Tuning a nanobody against a cupin domain-containing protein

We began with a 113-residue nanobody that sat against strands of a cupin domain-containing protein, mainly through its CDR2.

Target sequence: MTVRKVTDFINGWFIGNFEPTMLKTSAFEASIKNYQSGAEENKHLHKVAEEITVVINGVVSFNDIIFKSGDIIHVSAGEIVKFRCLEKATTVVIKIPCVKGDKYEVNSS

Starting nanobody: DVQLVESGGGLVQPGGSLRLSCAASESTFSKYNMAWYRQGPGEQRELVAVIESKGSRAYADSVKGRFTISRDNAKNMVYLLMSNLRPEDTAVYYCNRLRDSPWGQGTQVTVSS

Predicted structure:
């Protein structure tokens, strides 16, 4: 039995085809994310991976739609999303498969 | 402590519009995210809309495209413009700092033919 803390990992990514990891695999990647109110991510998409986000606590939005504790958001490959944290939140994120360099920011100028 | 007073509710026909107002007592109002909630008969209070301190907005899926949240920081006011109202929008509407303040009395919205 091996025990670590989420803070031992880069950006909360604790499973996937990278280092450090609890379990090296390319089948999927998983993370725990902690956000403060006002945190945001630029519009982006994944070309190959599908993304599941589970809201554990707090309030977030995807594409200006509110989600709260217990909500599960599925983002398909190629779908453009914009994330904002509205109230301090914890999420679990799973991406299937684990693909390096699959996140593409959508510039707004 | 902040005190929030809701107003602007009433009886309206389906397809109609109402504008709700929320007056805040606190002079530091502008640095808080504000929200509208609603509670229908026998239901739990649900989050309807959020406006962040910097003006970004988000909505429950059931009201997106029909409701618009806005704020006037100079007047310590938050508004909810409700358009294309449906019977299922019938509820007592409350404003709050994302559950970070005491609840007011709310304002009743009734959508009925």
């Amino acid at each position: 039995m091996t025990v670590r803390k989420v803070t031992d990992f880069i950006n909360g990514w604790f499973i996937g085809n990278f280092e450090p990891t609890m379990l090296k695999t390319s089948a999927f990647e998983a993370s725990i994310k902690n956000y403060q109110s006002g945190a945001e991510e630029n519009k982006h998409l994944h070309k190959v991976a599908e993304e599941i986000t589970v809201v554990i606590n707090g309030v977030v939005s995807f594409n200006d739609i509110i989600f709260k504790s217990g909500d599960i958001i599925h983002v398909s490959a190629g779908e453009i999303v914009k994330f904002r944290c509205l109230e301090k939140a914890t999420t679990v994120v799973i991406k299937i498969p684990c693909v390096k360099g699959d996140k593409y920011e959508v510039n707004s100028s | 402590d902040v005190q929030l007073v809701e107003s602007g509710g009433g009886l309206v026909q389906p397809g109609g519009s109402l504008r709700l107002s929320c007056a805040a007592s606190e002079s530091t109002f502008s640095k808080y995210n504000m929200a509208w909630y609603r509670q229908g008969p026998g239901e739990q209070r649900e989050l309807v809309a959020v406006i962040e301190s910097k003006g970004s907005r988000a909505y429950a899926d059931s009201v997106k495209g029909r409701f618009t949240i806005s704020r006037d920081n100079a007047k310590n006011m938050v508004y909810l413009l409700m358009s294309n109202l449906r019977p299922e929008d019938t509820a007592v509407y409350y404003c709050n700092r994302l559950r970070d303040s005491p609840w007011g009395q709310g304002t009743q919205v009734t959508v009925s033919s």

Numbering ran sequentially along each chain, without an antibody scheme. All structures and changes in binding were computed, and none was measured.

In CDR2, the binder's Y59 formed backbone-to-backbone hydrogen bonds with target D64 and I66, and its A58 rested against the same pair. Binder V50 covered target I66 and L86, while binder E52 touched that leucine and made a salt bridge to target R84. From CDR1, N33 hydrogen-bonded to target S37 and the backbone of target L86, whose side chain also met L98 of CDR3. In the framework, L47 lay on target V59 and I66, and K64 met target I65 and the backbone of target N63.

1. The E52M mutant was predicted to be a stronger binder than the starting design. This CDR2 swap gave up the salt bridge to target R84 but kept the contact with target L86, and binder S56 now settled against the arginine. Beside a leucine, a flexible nonpolar side chain was apparently worth more than the charge pair. We carried M52 forward.

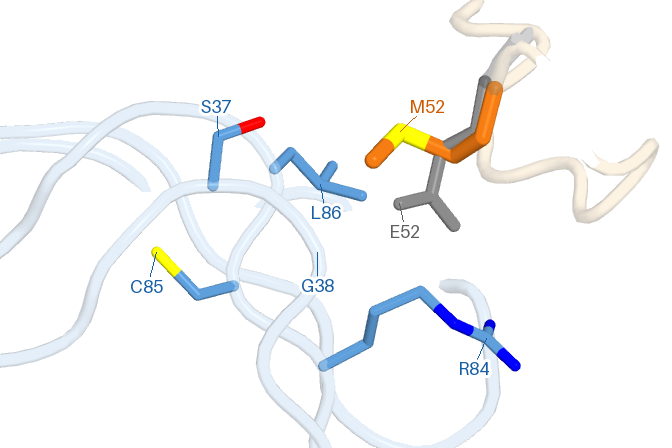
E52M near target S37, R84 and L86, with the old side chain in gray, the new one in orange and target residues in blue. Only one of the repeated predictions is pictured each time, with dashes for its possible hydrogen bonds; the text follows the consensus of the predictions, so the two can differ.

2. Given Y59M, the mutant was expected to fall short of the best design so far. The backbone hydrogen bonds from this CDR2 position to target D64 and I66 survived, so the contacts did not explain the loss. Perhaps an aromatic ring supported that stretch of backbone better than a flexible methionine. Tyrosine stayed.

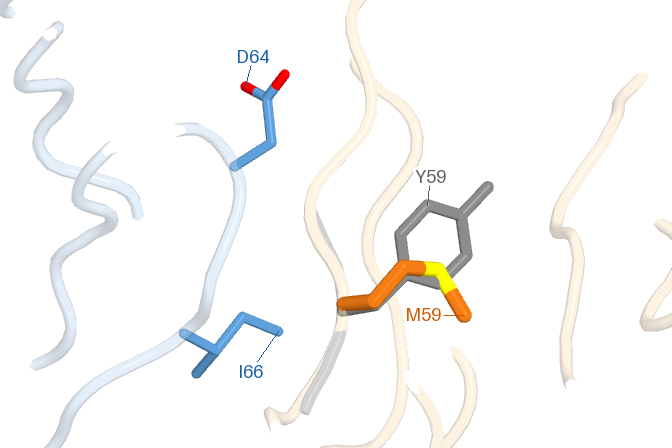
Y59M beside target D64 and I66.

3. With N33I+V50Q+L98F, the nanobody was predicted to bind far worse. No reliable pose emerged, so the new contacts were unknown. Isoleucine could not reproduce N33's side-chain hydrogen bond to target S37, glutamine brought a polar group where V50 had met target L86, and phenylalanine added bulk where L98 had grazed target L86 and E87. Any of these could have mattered, and we kept none.

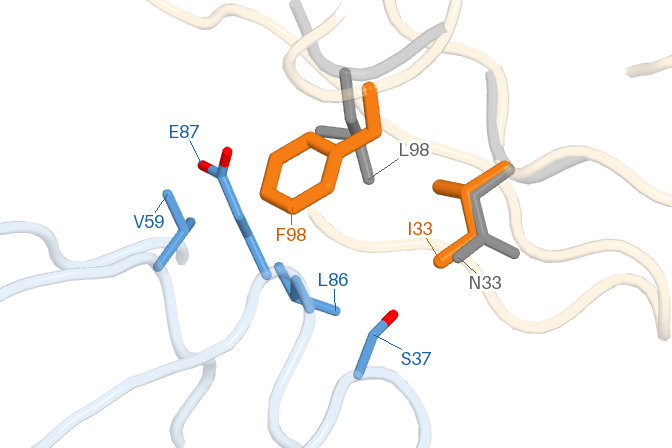
N33I and L98F, laid onto the earlier design's pose, with target S37, V59, L86 and E87.

4. Carrying S56K+Y59W+R99K, the mutant was expected to outbind the best design so far. W59 kept the backbone pairing and also leaned on target D64. In CDR3, K99 reached target E87, whereas the arginine had found no steady partner. K56 still lay against target R84, though it traded serine's hydrogen bond for a nearby like charge. Elsewhere, binder N33 regained its bond to the backbone of target L86 and binder L98 closed on that leucine, while binder L47 left target V59. The added packing may have outweighed the repulsion, but no single swap could take the credit. All three were kept.

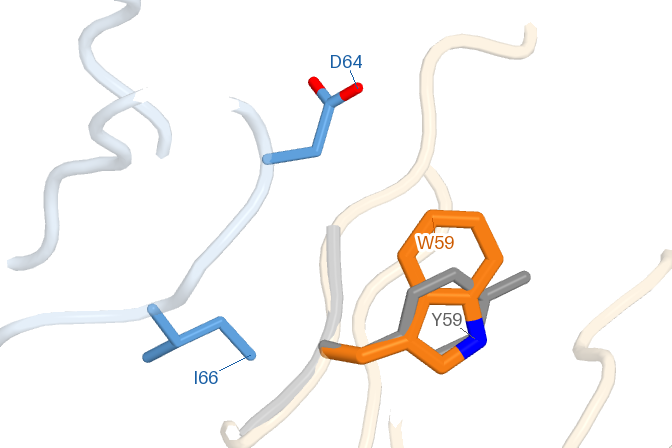
Y59W beside target D64 and I66.

5. Following R57L+L98A+K99D, predicted affinity dropped sharply against the best design so far, and the pose became uncertain. Binder R57 had only brushed target D64, so the CDR3 swaps were the likelier causes. Alanine removed most of the side chain that had covered target L86 and E87, and aspartate brought negative charge toward that glutamate. We discarded the set.

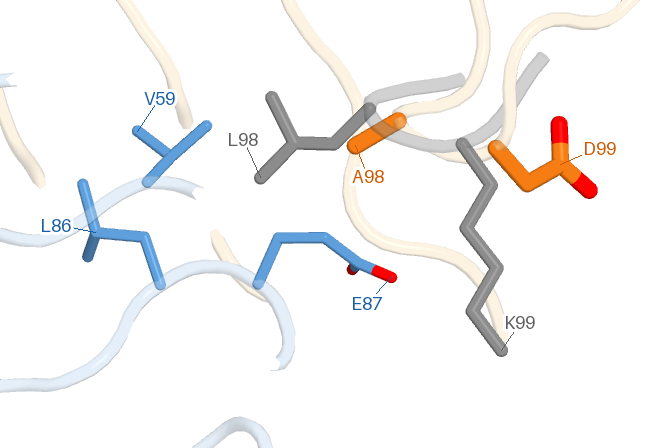
L98A and K99D, laid onto the earlier design's pose, with target V59, L86 and E87.

6. With V50Y+A58S+K99E, the binder was modelled as engaging the target much less readily, with no dependable pose. Binder V50 and A58 had both nestled against target I66 and L86, where a large ring might not fit and a hydroxyl might lack a partner. Position 99 again carried an acid where lysine had met target E87. These effects could not be separated, and none of the swaps was kept.

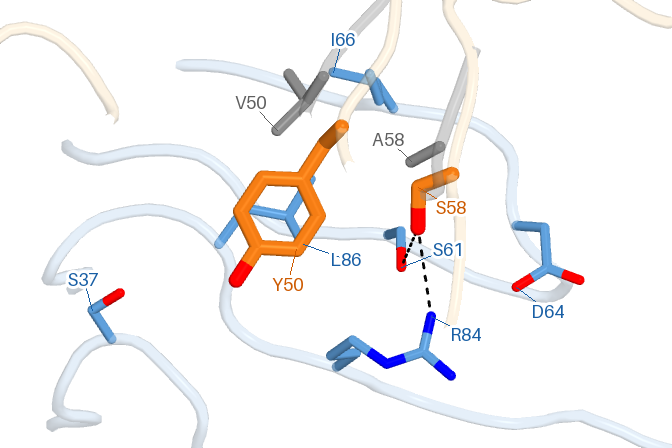
A58S and V50Y among target D64, I66, R84 and L86.

7. The V50T mutant was predicted to be a far weaker binder than the best design so far, and it could not be placed with confidence. Threonine has nearly valine's shape, with a hydroxyl in place of one methyl. That this lone swap cost so much suggested that target I66 and L86 needed a fully nonpolar partner here. Valine stayed.

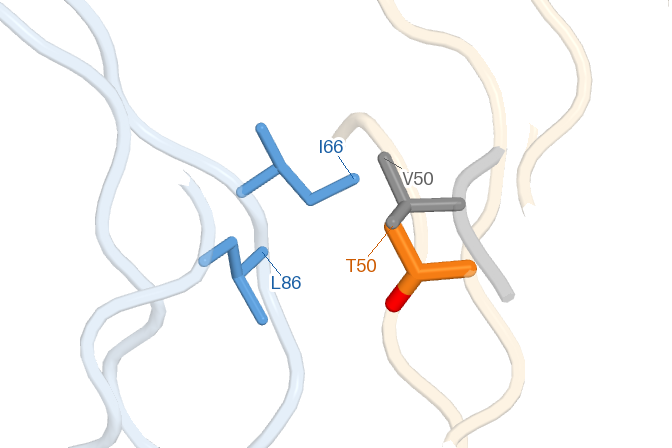
V50T beside target I66 and L86.

8. Given V50I+M52F+R57I, the mutant was expected to fall well short of the best design so far. Its pose was unresolved. All three new side chains were hydrophobic, so greasiness alone was not enough. Enlarging both binder residues 50 and 52 may have crowded target L86, although the swap at 57, near target D64, could not be excluded. We moved on without them.

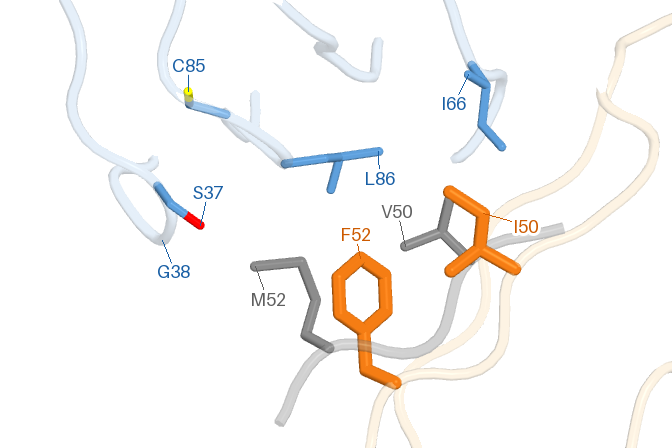
V50I and M52F with target S37, I66, C85 and L86.

9. With N33R+K56S+K99L, the nanobody was predicted to bind far worse, and it had no convincing pose. Arginine was probably too long to reproduce N33's hydrogen bonds to target S37 and the L86 backbone. The other swaps removed the lysines that had lain against target R84 and E87, so the cause stayed open. The set was dropped.

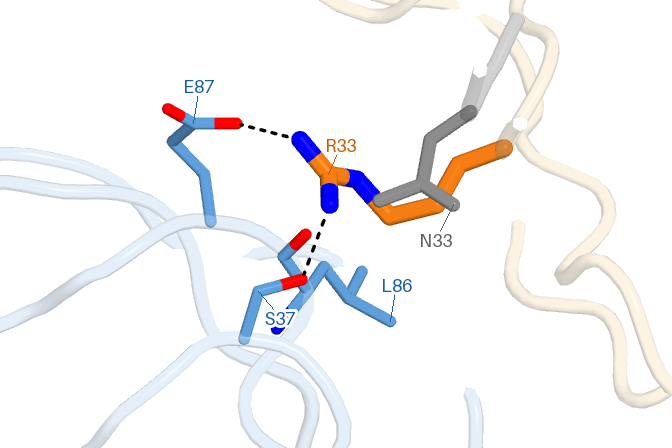
N33R near target S37, L86 and E87.

10. Carrying N33I+W59Y+K99R, the mutant was expected to underperform the best design so far by a wide margin, again without a trustworthy pose. Two swaps restored starting residues, removing the tryptophan on target D64 and the lysine on target E87. Because the starting residues had docked before, suspicion fell mostly on losing the hydrogen-bonding amide of binder N33, though that swap was not isolated. Nothing was carried forward.

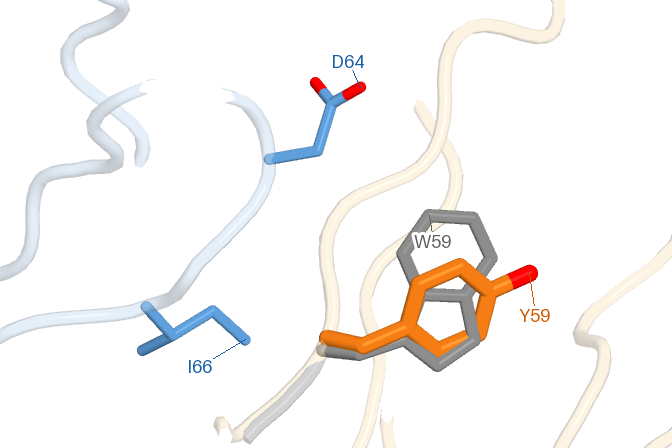
W59Y beside target D64 and I66.

11. After N33V+K56E+L98R, computed affinity fell steeply relative to the best design so far, and no pose was credible. Glutamate at 56 might have paired with target R84, but any such benefit did not rescue the mutant. Valine removed the amide that had bonded to target S37, and arginine put a charge where leucine had covered target L86. We kept none of the three.

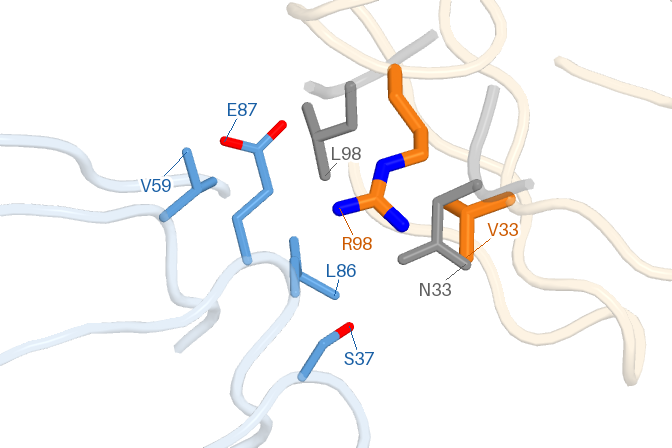
L98R and N33V with target S37, V59, L86 and E87.

12. With M52L+R57A+W59V, the binder was modelled as engaging the target less readily. L52 touched target R84 as well as L86, A57 still only skimmed target D64, and binder L47 returned to target V59. V59 of the binder kept the backbone pairing but lost tryptophan's packing on target D64. Meanwhile, binder N33 lost its bond to the target L86 backbone, and binder L98 came away from target L86 and E87. The interface seemed to have loosened around that leucine, and the swaps were set aside.

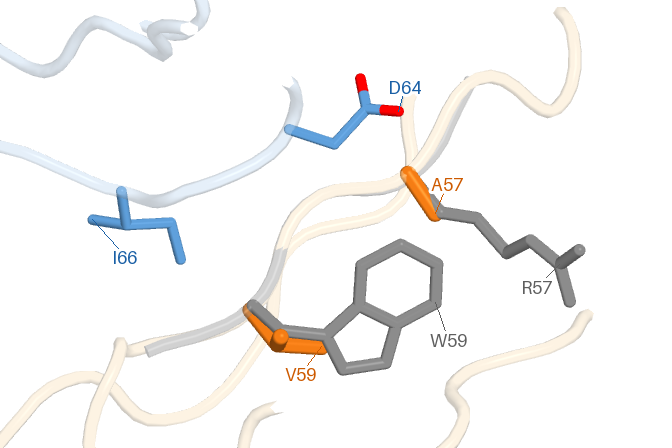
W59V and R57A beside target D64 and I66.

13. The K99L mutant was predicted to be a weaker binder than the best design so far. Leucine left target E87 and settled on target V59, and this hydrophobic contact did not make up the difference. Lysine's long chain and positive tip probably suited the glutamate's surroundings better, although no salt bridge was seen. K99 stayed.

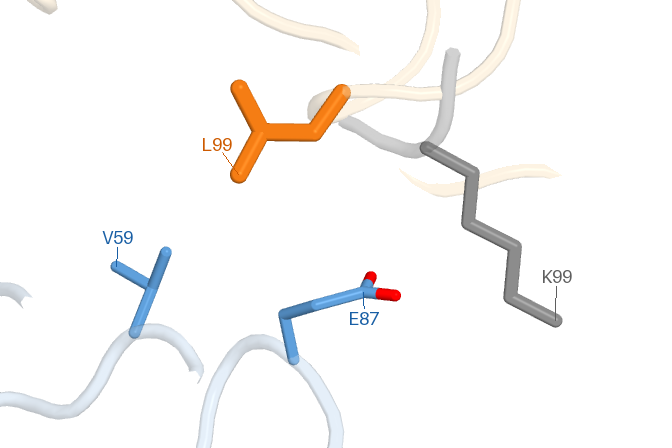
K99L with target V59 and E87.

14. Given R57W+L98Y+K99L, the mutant was expected to fall far below the best design so far, and its placement was uncertain. K99L alone had cost less, which pointed to a further penalty from one or both aromatic swaps. Tyrosine may have been too bulky for L98's place on target L86 and E87, while tryptophan added a large ring near target D64. None was retained.

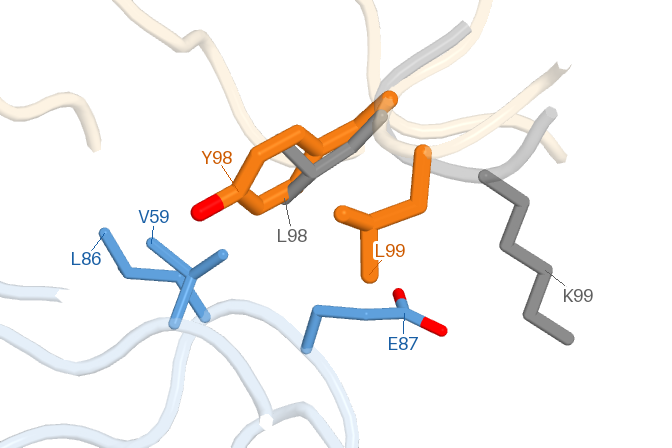
L98Y and K99L, laid onto the earlier design's pose, with target V59, L86 and E87.

15. With M52R+W59Y+K99R, the nanobody was predicted to bind far worse, with no well-defined pose. Arginine at 52 replaced methionine's nonpolar contact on target L86 and could have been repelled by target R84. However, the same two reversions had appeared in mutant 10, so they might have contributed to both losses. We discarded the set.

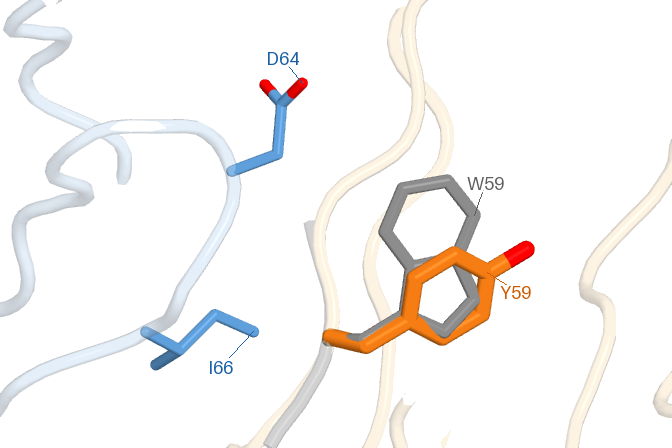
W59Y with target D64 and I66.

16. Carrying R57T+D100G+S101G, the mutant was expected to outbind the best design so far. T57 made only glancing contact with target D64 and R84, and CDR3 positions 100 and 101 had no steady partner before or after. The contacts therefore did not explain the gain, though the glycines may have let CDR3 settle more easily. All three swaps were kept.

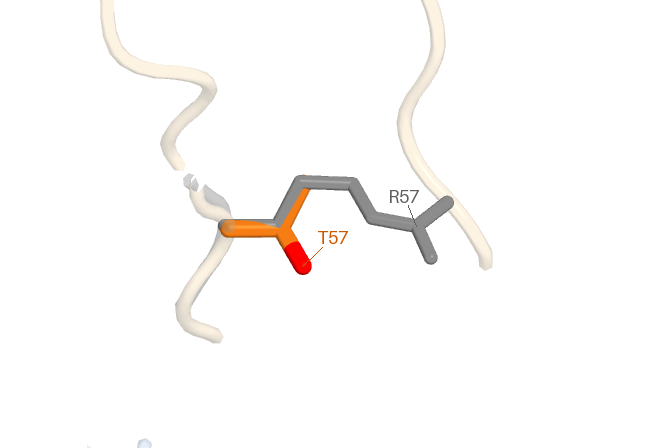
R57T, with no target residue close enough to be drawn.

That mutant was the best overall. It combined E52M+S56K+R57T+Y59W+R99K+D100G+S101G, had a confidently modelled interface, and was predicted to bind far better than the starting design.

Final nanobody: DVQLVESGGGLVQPGGSLRLSCAASESTFSKYNMAWYRQGPGEQRELVAVIMSKGKTAWADSVKGRFTISRDNAKNMVYLLMSNLRPEDTAVYYCNRLKGGPWGQGTQVTVSS

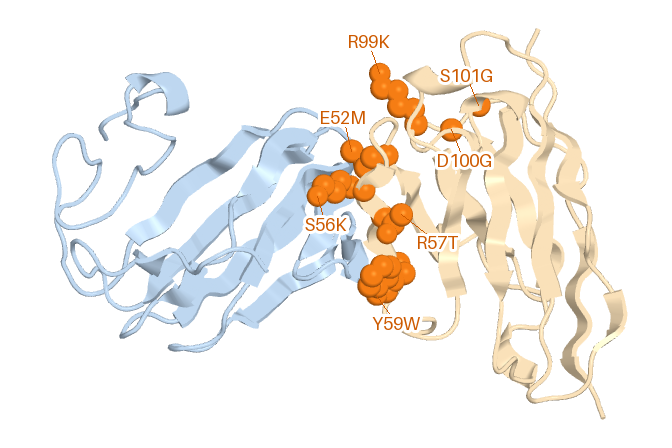
The whole final complex, with the target in pale blue, the binder in pale orange and the side chains that differ from the start as orange spheres.

So what did this target want? The predictions favored a close nonpolar fit over target I66 and L86, supplied by binder L47, V50, M52, A58 and L98. Single swaps supported valine over threonine at 50 and methionine over glutamate at 52. They also supported an aromatic residue at binder position 59, whose backbone paired with target D64 and I66, and lysine over leucine at 99, beside target E87. In the best design, W59 also lay on target D64 and I65, K56 was tolerated against target R84, and N33 hydrogen-bonded to target S37 and the L86 backbone.

The clearest thing to avoid was a polar group at binder position 50. The predictions also disfavored replacing N33 or L98, adding bulk at 50 and 52, and placing an acid at 99, although that evidence came only from combined swaps.